Minibinder variants against the Ruminococcus LytTr DNA-binding domain protein

Target sequence: MRVVIEKPPEGGEEELIVRVNQLSERVLELLRVIQAEDEKLMCYHEDGSLSVLCPSSVFYFESVDNRVYAYEKAEVSELKQKLYELEQRFAGTDFIRISKSMILNLAKVERFAPSFSGRFEAILQNGEKVVISRQYVPAVKKRLGL

Starting binder: EEEEEDADLERLKENARTKGEKRRLMRLAVRRLERELAARGEAAAYAAMSDEEAEAIIRAYFRSQGLEQLMKGDIAFDTFMEHLRERRQ

This is the structural model for those sequences.
Amino acid sequence: MRVVIEKPPEGGEEELIVRVNQLSERVLELLRVIQAEDEKLMCYHEDGSLSVLCPSSVFYFESVDNRVYAYEKAEVSELKQKLYELEQRFAGTDFIRISKSMILNLAKVERFAPSFSGRFEAILQNGEKVVISRQYVPAVKKRLGL
Amino acid sequence: EEEEEDADLERLKENARTKGEKRRLMRLAVRRLERELAARGEAAAYAAMSDEEAEAIIRAYFRSQGLEQLMKGDIAFDTFMEHLRERRQ
């Protein structure tokens, strides 16, 4: 499969062009991944208002007392999706389950380091540290090519 | 980085309402404690403590920082402590 990367004409829109003889399952999965990252998330606030959140701004999702939150650089917003629904929607993207309660955006990780107990830690671009539970370490290492 | 975390901690102390915000505040408070312990040369001793001993230190720290309300009420502080114990395993 050939990949072509070009700059658009001056003022032109950015686009992704897929040229195939037939739509294989592999190609359809790639398209699903791209579309999932473009979809917005609806956030719920205490005053009853709604806002729109771009998945690309999310550092991690966390379930706390059966409520799911999206954590941006400094902001925390509640979502109505369940953690498993987010895991399914973002399967194959930079989002990966790292514990029973947390999905991490690997695009927001600055580096990985050992923890106090010899566990695997992700140090995020905002300085925050999150721990990858032992059950999930093999899957994370595989995604990173380790 | 440490300056941004401390600013975020102080903002959340004033403004946290939701369980998610309170959970982030708890993590930032424990991280500040760990930085203070490391600055005193106590990081290794803290890491070697039993879970019960570490929990007592965290509870005492939360009290000293005006965060006692996080250990009461509508947030699962015990669940947070369970996650910290798992991290130490």

Every structure and binding outcome here comes from prediction, not measurement.

1. R27F: predicted affinity is badly compromised relative to the starting binder, our first reference. Arg27, in binder helix 2, hydrogen-bonds to target Tyr60 and forms a salt bridge with target Glu62. Phenylalanine can do neither, which probably explains why the variant has no reliable bound structure.

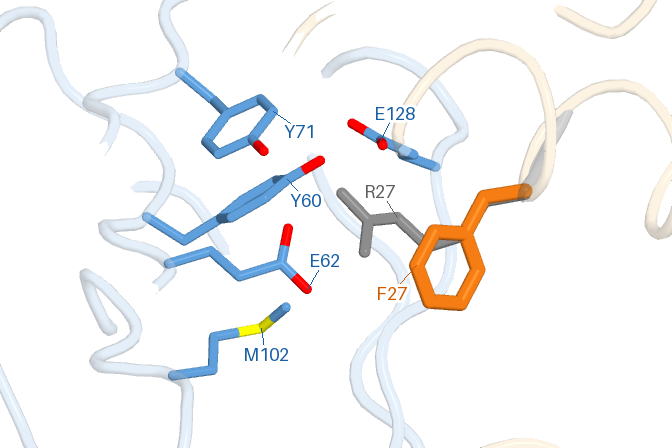
R27F beside target Tyr60 and Glu62, with the old side chain gray, the new one orange and target residues blue. The close-ups each come from a single predicted structure, whose polar contacts are dashed; some don't hold up in repeat predictions, and the text doesn't count them.

2. The sequence containing K19M/R23L/E34L is predicted to bind far more loosely. In helix 2, Lys19 and Arg23 pair with target Asp65 and Glu62, respectively, while Glu34 has no steady partner. The variant cannot be placed with confidence. Losing both salt bridges is a plausible cause, though the changes are not separated.

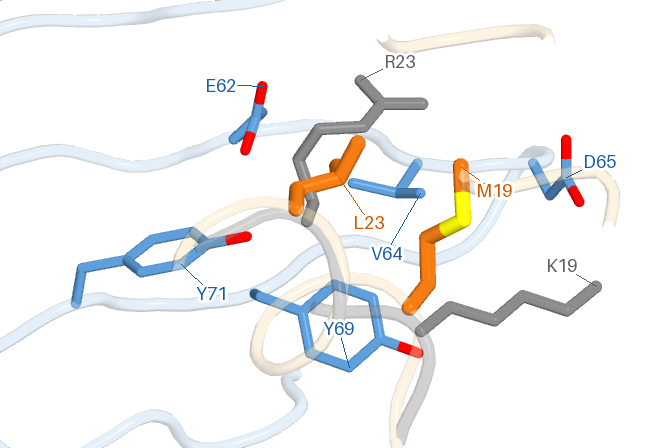
K19M/R23L near target Glu62, Val64 and Asp65.

3. The R27V variant's modelled affinity falls sharply, and its binding mode is uncertain. A small branched side chain fares badly here, as the aromatic one does, suggesting that target Tyr60 and Glu62 call for arginine's reach, charge and hydrogen-bond donors.

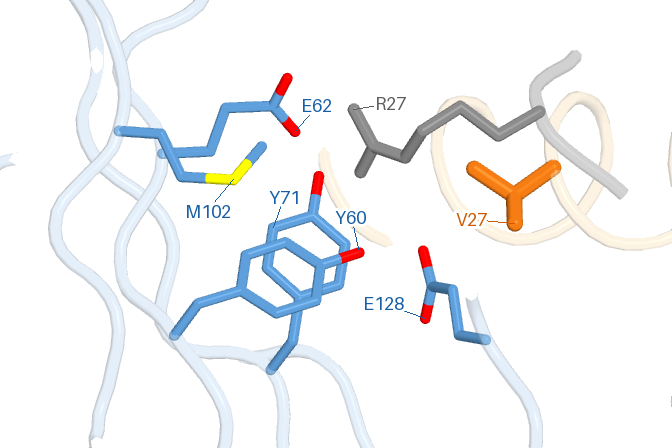
R27V with target Tyr60, Glu62 and Tyr71.

4. For R17G, predicted affinity is compromised. Binder loop residue Arg17 rests against target Glu46, which glycine hardly reaches. New hydrogen bonds from the binder's Thr18 backbone to Glu46, and from binder Arg24 to the target's Lys73 backbone, do not compensate. Glycine may also make the loop too flexible.

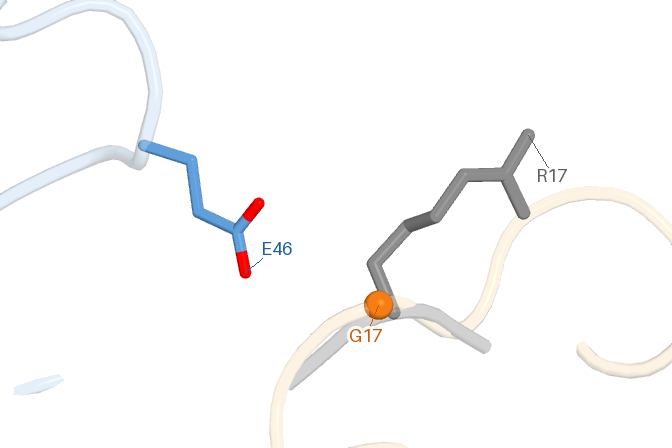
R17G next to target Glu46.

5. With R11Q/R23K/R24K, the binder is expected to hold the target far more loosely. In the reference, binder Arg11 hydrogen-bonds to the target's Ala74 backbone, and Arg23 pairs with target Glu62. Binder Arg24 lies against target Tyr71, bonds to the target backbone at Glu72 and Ala74, and pairs with target Glu128. No dependable complex emerges although both lysines keep their charge, so arginine's branched hydrogen bonding may matter.

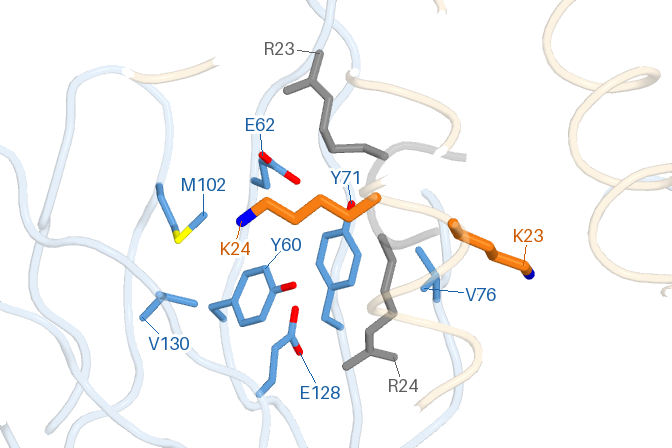
R23K/R24K among target Glu62, Tyr71 and Glu128.

6. The K19Y/D74Y/H83T variant's computed affinity drops steeply, leaving its placement unresolved. Binder Lys19 runs along target Val64 and Tyr69 to a salt bridge with Asp65, which tyrosine cannot reproduce. Binder Asp74 and His83 only graze the target, so position 19 is the natural suspect, but it is not isolated.

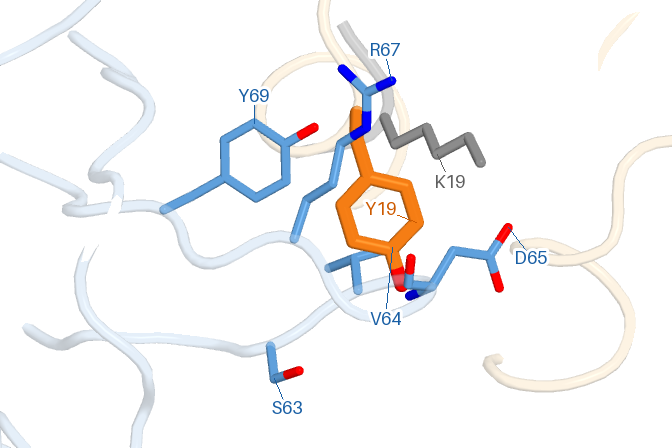
K19Y beside target Val64, Asp65 and Tyr69.

7. For R23L/R31Q/A76S, predicted affinity is essentially unaltered, and the reference stays. Binder Leu23 touches target Glu62 without the old salt bridge. Gln31 removes a positive charge near target Lys129 and hydrogen-bonds to the target backbone at Gly127 and Lys129. Binder position 76 remains marginal. A loss and a gain may be cancelling, but Arg23 is evidently replaceable in this combination.

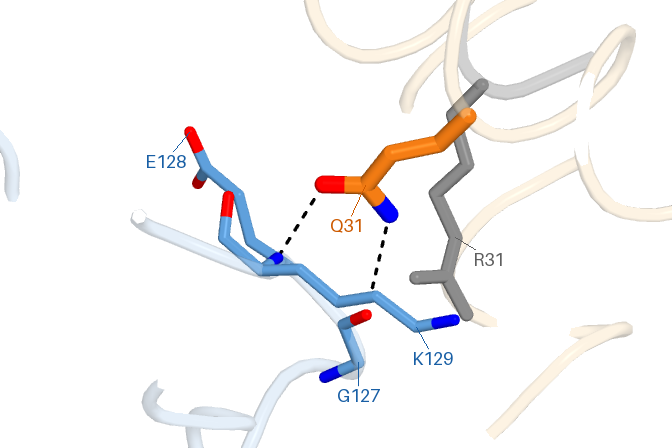
R31Q alongside target Gly127, Glu128 and Lys129.

8. The sequence containing G20A/H83R/E86A is modelled as binding far more loosely, with no trustworthy docked arrangement. In the reference, the backbones of binder Gly20 and Glu86 hydrogen-bond to target Tyr71 and Arg119, respectively. Even a methyl group might crowd the close approach at position 20, although the bulkier Arg83 or the loss of Glu86 could contribute.

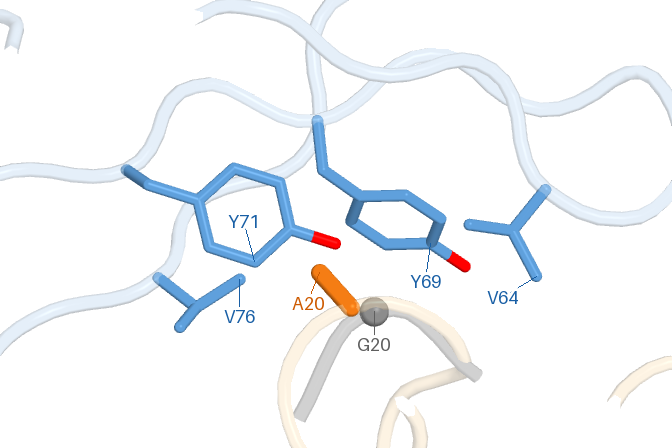
G20A near target Tyr69 and Tyr71.

9. The E1G/R23V/R31N variant's predicted affinity rises greatly, making it the new reference. Binder Val23 gives up the salt bridge to target Glu62 but keeps a nonpolar contact with target Val64. Asn31 hydrogen-bonds to the backbone of target Lys129, where arginine brought two positive charges together. Gly1 only brushes the target, while binder Glu4 and Leu28 gain contacts with target Asn126 and Glu128. Less repulsion and a closer fit of helix 2 may explain the gain, which belongs to the three changes together.

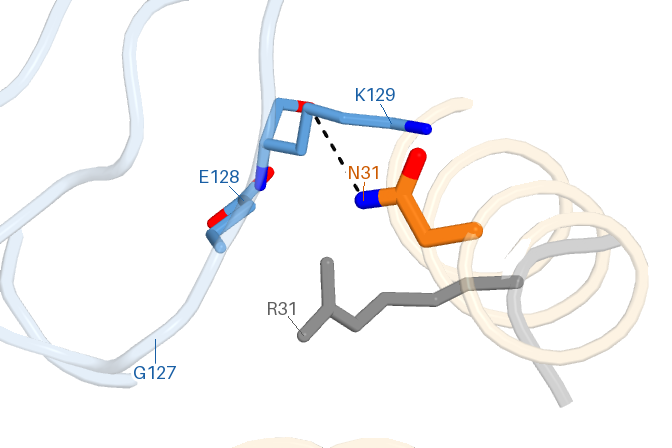
R31N beside target Gly127, Glu128 and Lys129.

10. For E21A/V23L/E34V, computed affinity is severely compromised. Binder Ala21 still meets target Val76, but Leu23 makes only glancing contact with target Val64 and Glu62. Val34 loses the salt bridge that Glu34 makes with target Lys129 in this reference. Either the poorer fit or the missing charge pair could be responsible, and binder Lys19 and Arg24 also lose contacts.

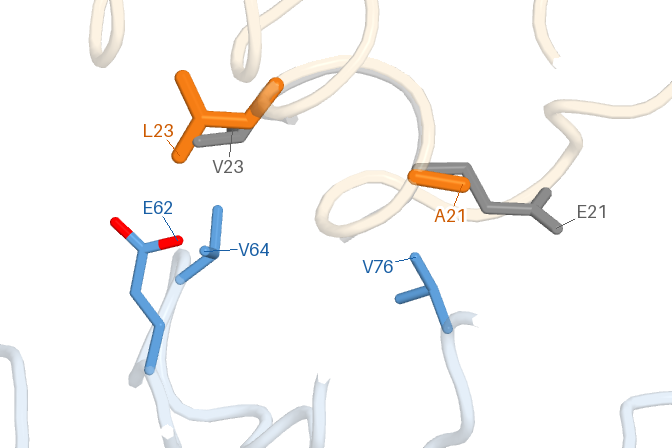
E21A/V23L with target Glu62, Val64 and Val76.

11. The binder carrying D8N/R17L/R88P is predicted to bind more loosely. Its Asn8 remains peripheral, Leu17 loses a faint contact with target Glu46, and Pro88 settles against target Gly118. Proline may disturb the end of helix 6. Contacts with target Tyr69 and Phe116 also disappear, so no single cause stands out.

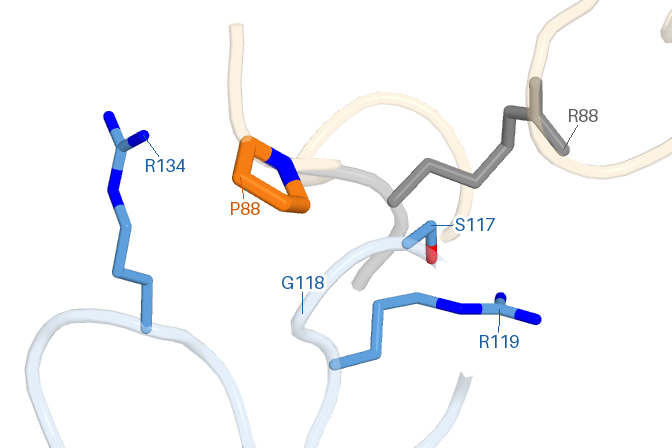
R88P near target Gly118 and Arg119.

12. The R87E variant's expected affinity increases, and it becomes the reference. Either side chain at this helix 6 position lies against target Val131, with the binder backbone hydrogen-bonded to target Arg119. Those unchanged contacts do not explain the gain. A negative charge may be more comfortable near Arg119, and binder Ala47 also picks up a contact with target Phe116.

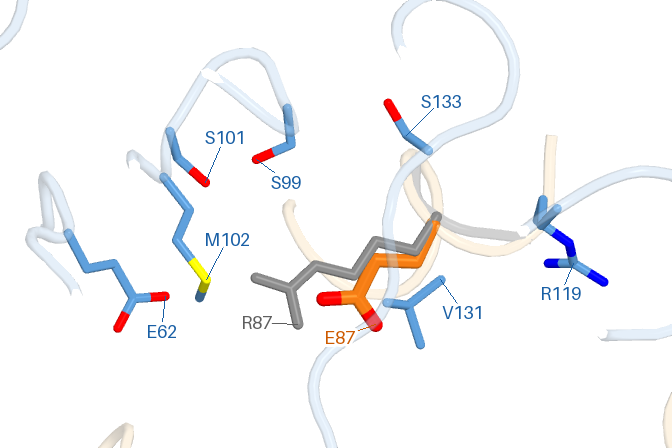
R87E beside target Arg119 and Val131.

13. For E21N/R24E/A43L, modelled affinity is heavily compromised, and no convincing complex forms. Binder Glu21 and Ala43 ordinarily touch target Val76 and Phe116. The charge reversal is the likeliest problem, though it is not tested alone: glutamate at 24 would face target Glu128 and cannot donate arginine's hydrogen bonds to the target's Glu72–Ala74 backbone.

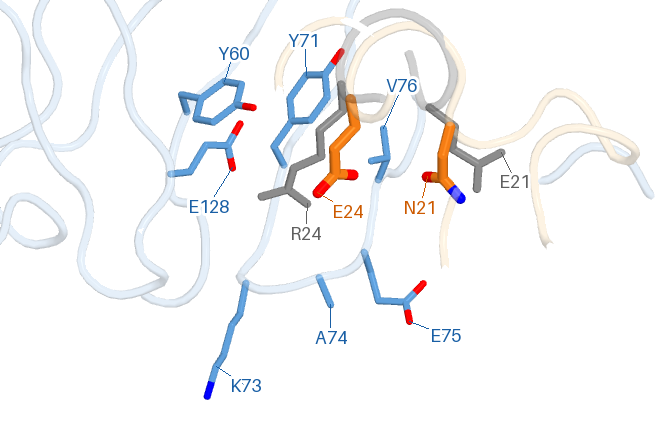
E21N/R24E among target Tyr71, Val76 and Glu128.

14. The sequence containing E21K is predicted to bind more loosely. Binder Lys21 keeps the contact with target Val76 and adds a salt bridge to target Glu46, but binder Arg24 loses its hydrogen bond to the target's Ala74 backbone. The new pair may pull helix 2 away from a better arrangement.

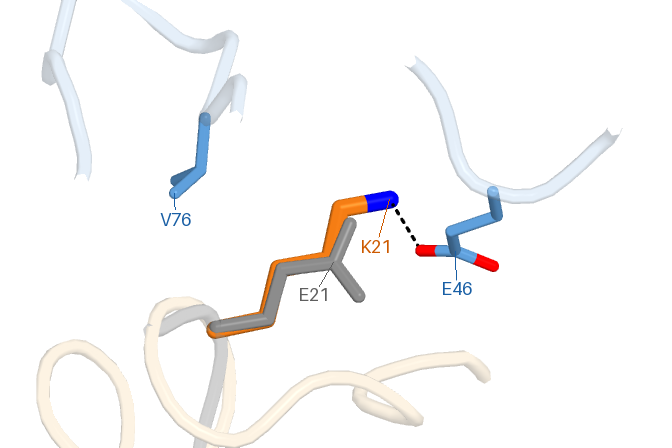
E21K with target Glu46 and Val76.

15. For E5A/D8L/I75V, predicted affinity is improved, giving a new reference. In helix 1, two acidic residues that hardly engage the target give way to closer contacts. Ala5 sits against target Gly127 and makes a backbone-to-backbone hydrogen bond with target Asn126, while Leu8 covers target Ala74. Binder Val75 preserves the contact with target Asp65. Binder Arg11 also gains bonds to target Ala74 and Glu75, so the combination seems to seat helix 1 better.

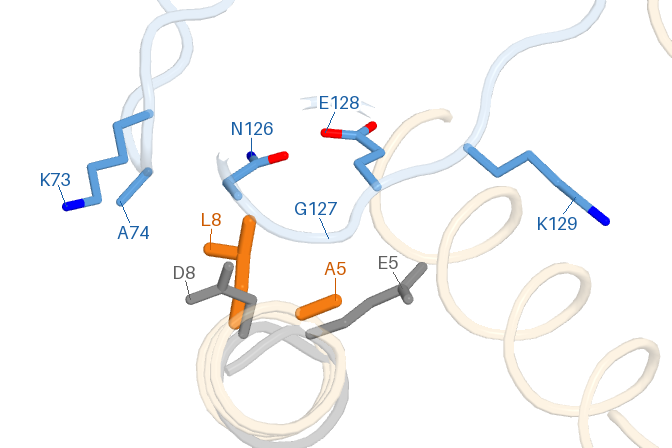
E5A/D8L near target Ala74, Asn126 and Gly127.

16. The R11V variant's computed affinity is roughly maintained, and the reference stays. Valine loses both the hydrogen bond to the target's Ala74 backbone and the salt bridge to target Glu75, while binder Glu86 gains a contact with target Ser99. Arg11's interactions may add little net benefit, perhaps because water competes for them.

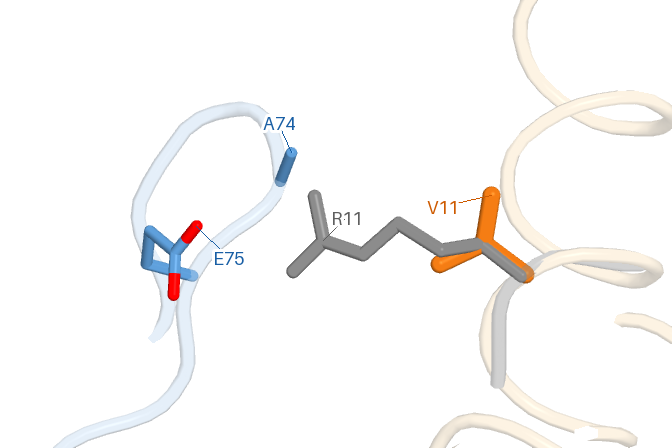
R11V beside target Ala74 and Glu75.

The best design overall is variant 15, which carries E1G/E5A/D8L/R23V/R31N/I75V/R87E. It has a confidently modelled interface and is predicted to bind far better than the start.

Final sequence: GEEEADALLERLKENARTKGEKVRLMRLAVNRLERELAARGEAAAYAAMSDEEAEAIIRAYFRSQGLEQLMKGDVAFDTFMEHLREERQ

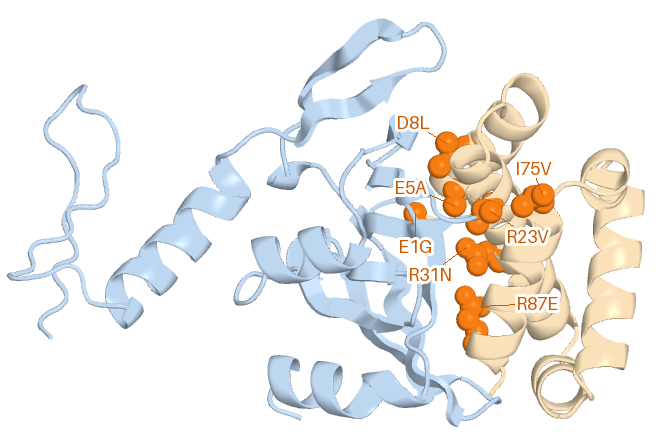
The final complex, with the target pale blue, the binder pale orange and side chains that differ from the start as orange spheres.

The predictions favor an interface built on binder helix 2. Keep Arg27 for target Tyr60 and Glu62. Arg24 for the target's Glu128 and Glu72–Ala74 backbone, Lys19 for target Asp65, and Gly20 against target Tyr71 also look important, although that evidence comes from combined changes. With the same caveat, the predictions prefer compact Val23 against target Val64, and neutral, polar Asn31 and acidic Glu34 near target Lys129.

Around that core, they favor small Ala5 together with hydrophobic Leu8 in helix 1, and glutamate over arginine at binder position 87, while position 11 tolerates valine. They argue against phenylalanine or valine at binder position 27, glycine at 17, lysine at 21 and, probably, a negative charge at 24. Judge each salt bridge in context, since gaining one can accompany weaker predicted binding and losing one can cost little.